Side-chain swaps in a minibinder against an archaeal muconolactone isomerase domain-containing protein

The target was an archaeal muconolactone isomerase domain-containing protein, represented by this sequence: MLYLVIDRVRINFEPTDVSLAQLKMLAQTFKMYEDYKAAGKLKAAYAFADTPGGISIWDVENNEELQRILFLLPSMPFMEREVKPLTSMESVNSIVHELTEIVKSMPSKPSV

The starting binder had this sequence: MSRREGLLKLSEEELRKYVEQSVDAIGDDPDYIARFIEYGREYLDEESFEEFLRILREVLRER

All structures and outcomes described here were predicted by computation, and none was measured in an experiment.

1. The first step, A25I, replaced an alanine in the binder's first helix that touched target K24. The swap was predicted to improve binding, and the variant became the incumbent. Isoleucine kept K24 and also reached target A21 and M25, probably because its larger nonpolar side chain covered surface that a methyl group had left open.

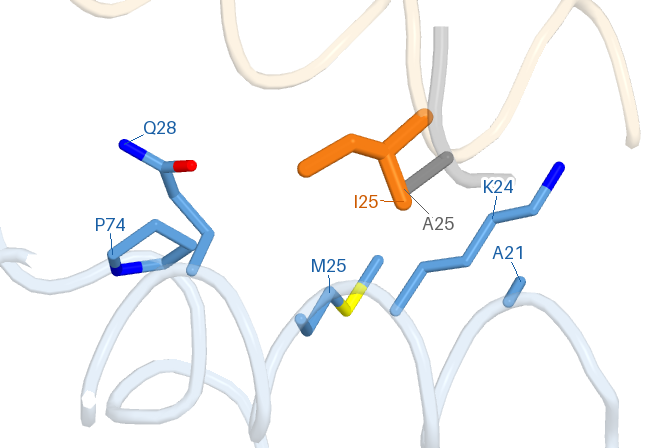
A25I is shown with the old side chain in gray, the new one in orange, and target A21, K24, M25, Q28 and P74 in blue. Dashes in these pictures mark polar contacts in a single prediction; the discussion ignores those that don't recur across predictions.

2. Y39I replaced a tyrosine in the binder's second helix that lay against target F71, M76 and P77 and hydrogen-bonded to R81 and the F71 backbone. In this variant, predicted recognition of the target was far poorer, and the swap was dropped. The complex could not be modelled with confidence, so no new contacts could be assigned. Isoleucine presumably lacked the reach and polar tip that this site favored.

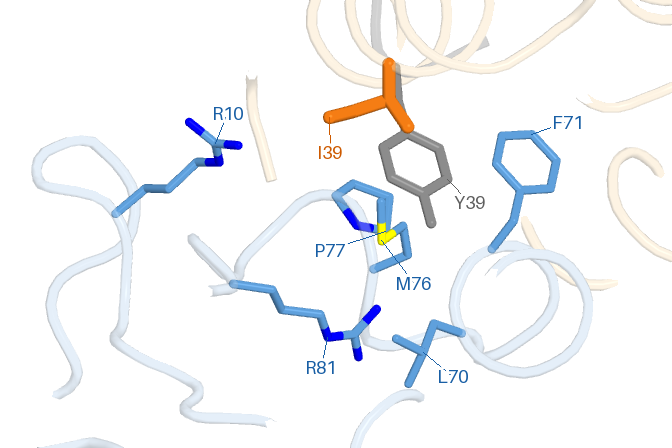
Y39I is shown with target R10, L70, F71, M76, P77 and R81.

3. L44M changed a binder loop leucine that rested on target F71. The variant was expected to bind much more weakly than the incumbent and was set aside. Methionine still touched F71, and although binder Y32 drew away from target Q22, the contacts did not explain so large a loss.

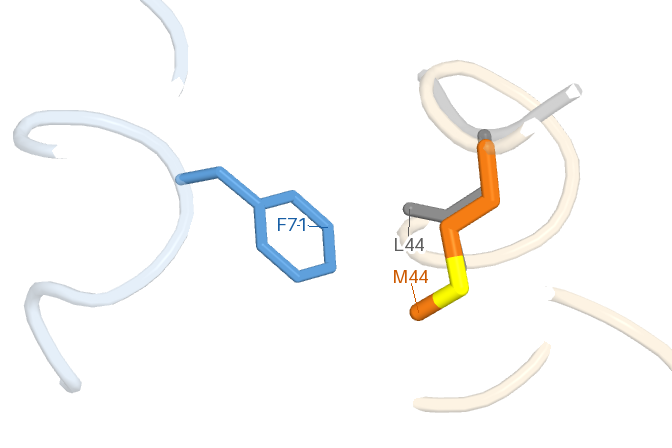
L44M is shown with target F71.

4. Y39F removed only the hydroxyl from the tyrosine that contacted target F71, M76, P77 and R81. Carrying this swap, the binder was predicted to attach far less firmly, so tyrosine stayed. Phenylalanine preserved the packing on F71, M76 and P77 but could not hydrogen-bond to R81 or the F71 backbone. The comparison suggested that the polar tip mattered and that the ring alone was insufficient.

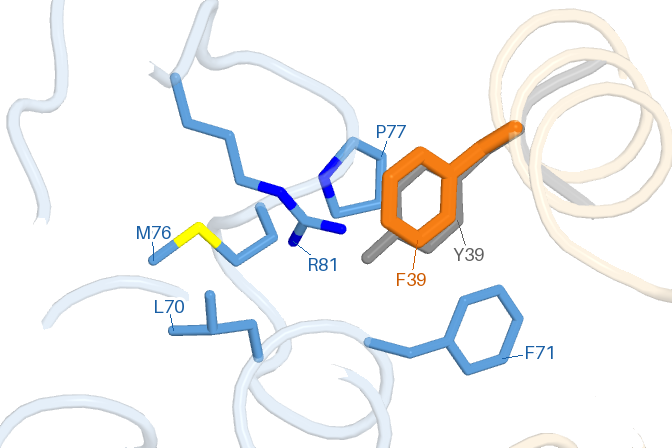
Y39F is shown with target L70, F71, M76, P77 and R81.

5. Y32P replaced a second-helix tyrosine that hydrogen-bonded to target S19 and Q22 and lay against A21, Q22 and F78. The swap impaired predicted binding and was not kept. Proline retained only the F78 contact. The lost contacts need not have been the cause, since proline also lacks a backbone NH and restricts the chain, and it may have disturbed the helix.

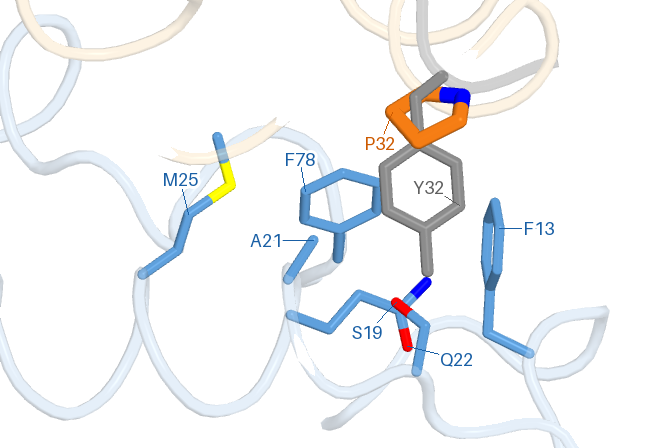
Y32P is shown with target F13, S19, A21, Q22, M25 and F78.

6. F36V shortened a second-helix residue that had no persistent contact with the target. Modelled recognition was better, and the variant, now A25I/F36V, became the incumbent. Valine only grazed target P77 and F78, but its surroundings shifted. Binder Q21 moved its packing from target Q28 to P74, binder Y32 exchanged target Q22 for F13, and binder Y39 gained a hydrogen bond to the target's L70 backbone. The benefit was probably indirect, with the smaller side chain letting the helices settle differently.

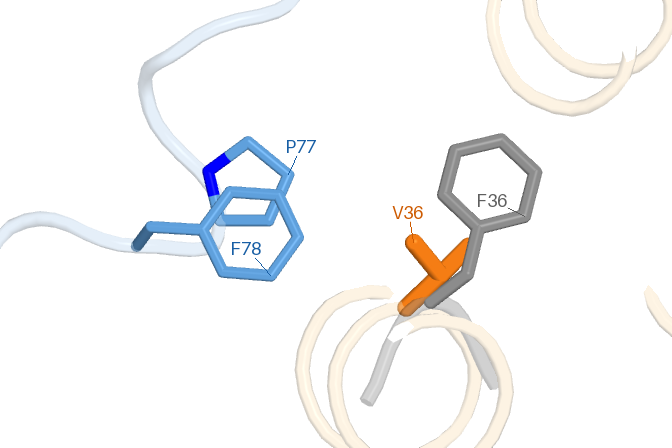
F36V is shown with target P77 and F78.

7. Y39R replaced the tyrosine that now hydrogen-bonded to the backbone of target L70 and F71 while packing on F71, M76 and P77. The variant was expected to show far weaker binding than the incumbent and was discarded. Arginine kept M76 and P77 and bonded to the backbone of target M79, but it lost L70 and F71 and brought a positive charge close to target R10. Binder R35 also lost its bond to the P77 backbone. A cation probably fitted poorly at a site near both R10 and R81 of the target.

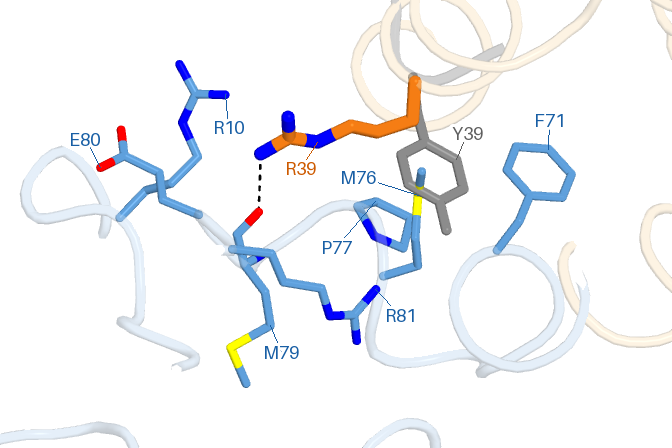
Y39R is shown with target R10, F71, M76, P77, M79, E80 and R81.

8. R35Y replaced a second-helix arginine that packed on target R10, F13, P77 and F78 and hydrogen-bonded to the P77 backbone, despite sharing its charge with R10. With this swap, predicted attachment was much less firm, and arginine was retained. Tyrosine touched only F13 and F78. Its rigid ring apparently could not follow the arginine's path to P77, and removing the like-charge pairing did not compensate.

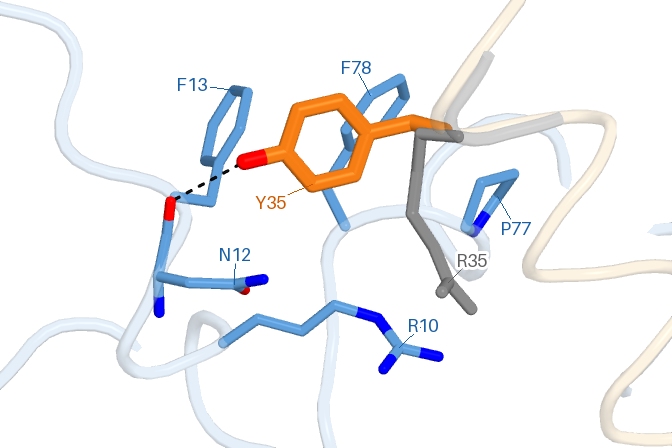
R35Y is shown with target R10, N12, F13, P77 and F78.

9. R35L put an aliphatic side chain in place of the same arginine, which spanned target R10, F13, P77 and F78. The swap was computed to impair binding and was also rejected. Leucine packed on F13, P77 and F78, and binder E42 formed a salt bridge with target R10, but the bond to the P77 backbone was gone. Both replacements lacked that bond, which suggested that it mattered. Keeping the P77 packing may explain why leucine cost less than tyrosine.

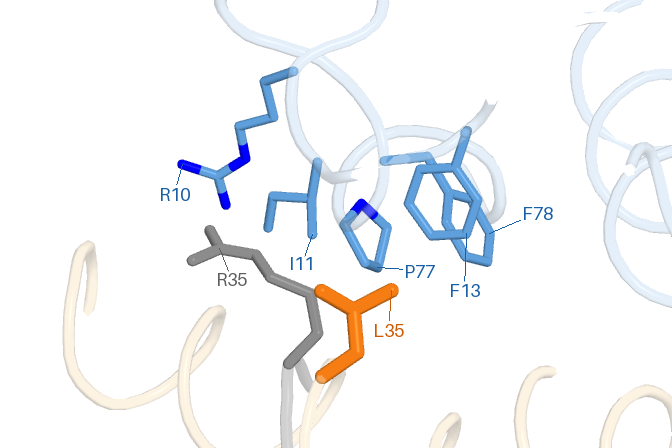
R35L is shown with target R10, I11, F13, P77 and F78.

10. L8D changed a leucine in the binder's N-terminal loop that lay against target Q67, R68 and F71. Predicted recognition was far poorer in this variant, so leucine remained. Aspartate lost this packing and sat near the negatively charged target E64. Binder L7 moved onto Q67 and F71, while binder Y18 lost F71. Lost nonpolar contact and charge repulsion probably both contributed.

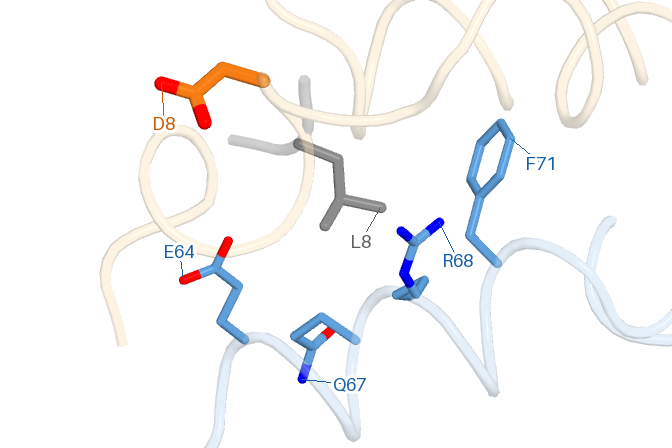
L8D is shown with target E64, Q67, R68 and F71.

11. I25L replaced the isoleucine on target A21, K24 and M25 with its isomer. The variant was expected to bind about as well as the incumbent, which was retained. Leucine gave up A21, kept K24 and M25, and reached target Q28 and P74. The position seemed to reward nonpolar bulk without requiring a particular branching pattern.

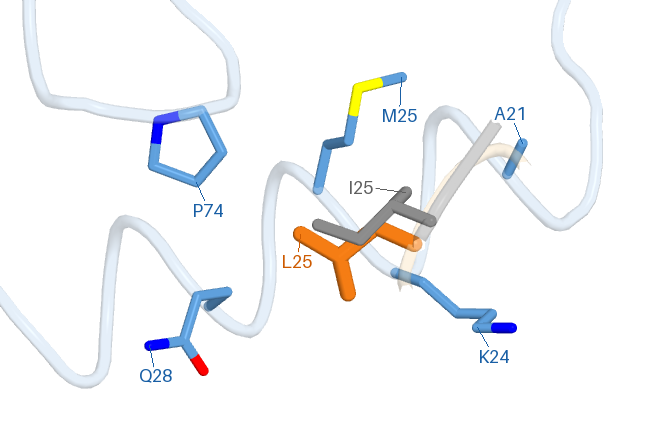
I25L is shown with target A21, K24, M25, Q28 and P74.

12. S22M replaced a first-helix serine that made no lasting contact with the target. Carrying this swap, the binder was predicted to attach more firmly, and A25I/S22M/F36V became the incumbent. Methionine packed on target P74, and binder Y39 regained its hydrogen bond to target R81, although binder Q21 left P74 and binder I26 left target M25. The long, flexible side chain probably supplied nonpolar contact at a distance that serine could not span.

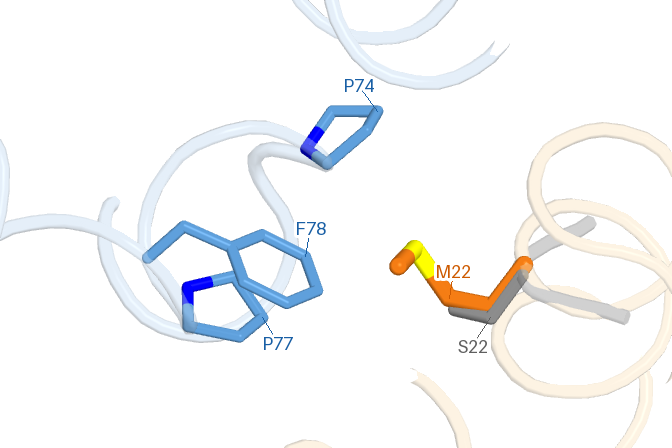
S22M is shown with target P74, P77 and F78.

13. E14T replaced a first-helix glutamate that formed a salt bridge with target R68. The swap left predicted binding essentially unchanged and was not adopted. Threonine lost the bridge and touched target L72 instead. Either the ion pair contributed little, as is common near solvent, or the new packing offset its loss.

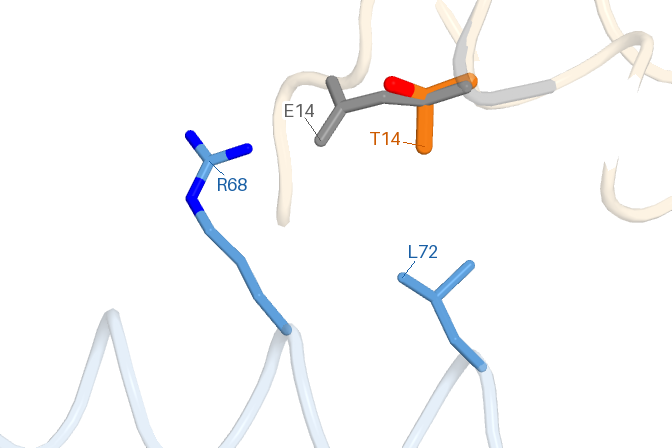
E14T is shown with target R68 and L72.

14. E14D shortened the same partner of target R68 while preserving its charge. In this variant, modelled recognition was intact but no better, and glutamate stayed. Aspartate kept the salt bridge and added contact with target L72. Other contacts were traded: binder Q21 gained a hydrogen bond to target Q28, for example, while binder K9 and Y39 lost theirs to target R68 and R81. Position 14 thus appeared tolerant of changes in both length and charge.

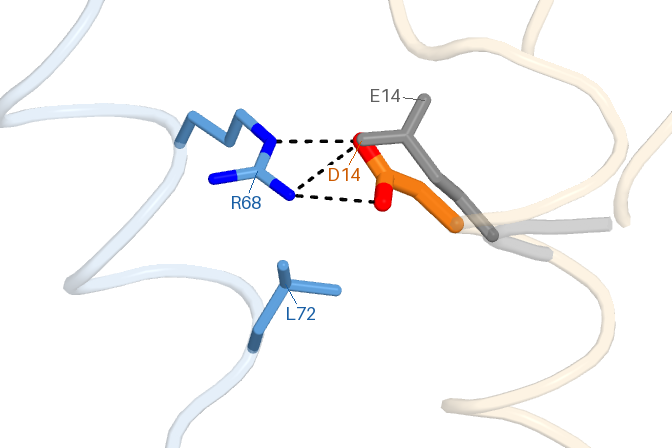
E14D is shown with target R68 and L72.

15. Y32K replaced the tyrosine that now packed on target F13, A21 and F78 and hydrogen-bonded to S19 and Q22. The variant was expected to bind on a par with the incumbent and was not carried forward. Lysine kept only F78, while binder I26 and V36 gained packing on target F78 and P77, respectively. Proline had kept the same contact yet fared worse, albeit in an earlier incumbent. Its penalty therefore more likely came from the backbone than from losing the tyrosine's contacts.

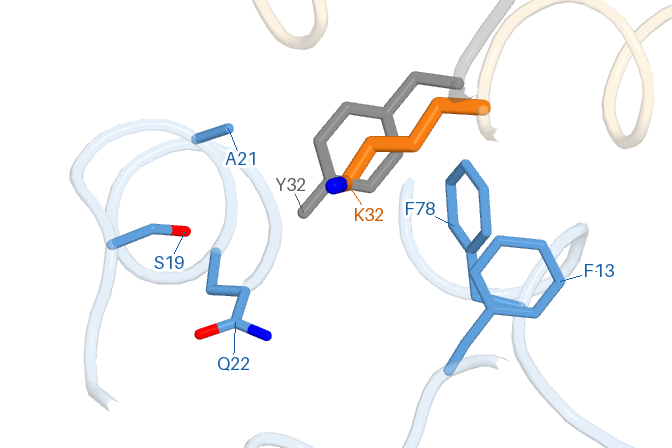
Y32K is shown with target F13, S19, A21, Q22 and F78.

16. A34R enlarged a second-helix residue that had no regular contact with the target. With this swap, the binder was predicted to attach about as firmly as before, and alanine was kept. Arginine likewise found no stable partner on the target, probably because it pointed away from the interface. Binder Y39 lost its bond to target R81 without evident cost.

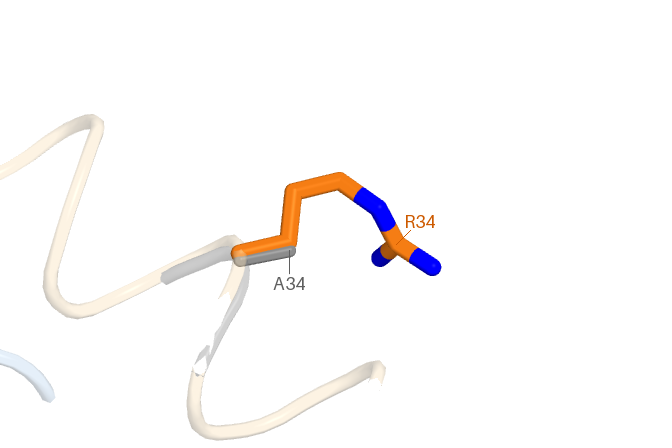
A34R is shown with no target residue close enough to be drawn.

17. Y39E replaced the tyrosine that packed on target F71, M76 and P77 and hydrogen-bonded to R81 and the backbone of L70 and F71. The swap had little effect on predicted binding, and the incumbent stood. Glutamate still packed on F71 and P77 and formed a salt bridge with R81, while binder M22 and V36 gained contact with target F78 and P77, respectively. The salt bridge plausibly made up for the lost hydrogen bonds. Although isoleucine, phenylalanine and arginine had been tried in earlier incumbents, the series suggested that an oxygen-bearing tip suited this site and that a ring was optional.

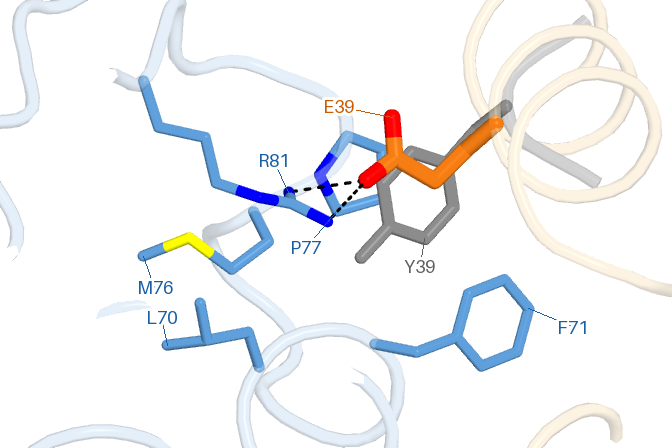
Y39E is shown with target L70, F71, M76, P77 and R81.

The best design overall was S22M/A25I/F36V. Its interface was modelled with confidence, and it was predicted to bind far better than the starting binder. Its sequence was: MSRREGLLKLSEEELRKYVEQMVDIIGDDPDYIARVIEYGREYLDEESFEEFLRILREVLRER

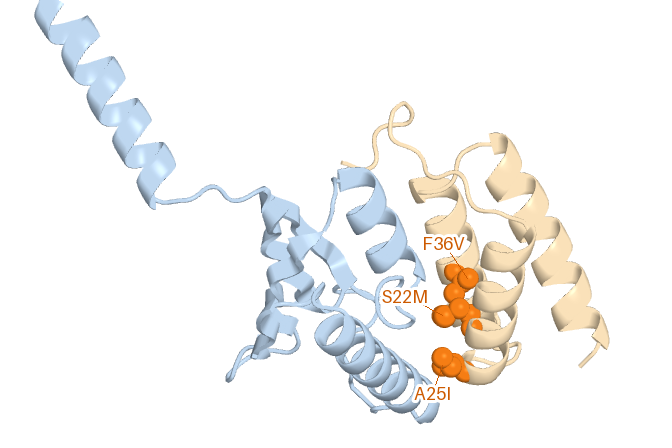
The final complex is shown with the target in pale blue, the binder in pale orange, and the side chains that differ from the start as orange spheres.

Taken together, the predictions favored a binder that covered the target's nonpolar surface from F71 to F78 and supplied a few well-placed polar groups. Binder L8, L10, Y18, Y39, Y43 and L44 surrounded target F71, although L10, Y18 and Y43 were never varied. Leucine was preferred at positions 8 and 44, and an acid near target E64 at the former or methionine at the latter was best avoided. Position 39 called for tyrosine or glutamate, whose oxygens could meet target R81, and disfavored isoleucine, phenylalanine and arginine. Position 35 favored arginine, which reached the target's P77 backbone, over leucine or tyrosine.

The predicted gains came from methionine at binder position 22, against target P74, from a bulky aliphatic residue at 25, against target K24 and M25, and from valine in place of phenylalanine at 36. Binder positions 14 and 34 tolerated the swaps tried, and position 32 accepted lysine as well as tyrosine, but the predictions argued against proline there.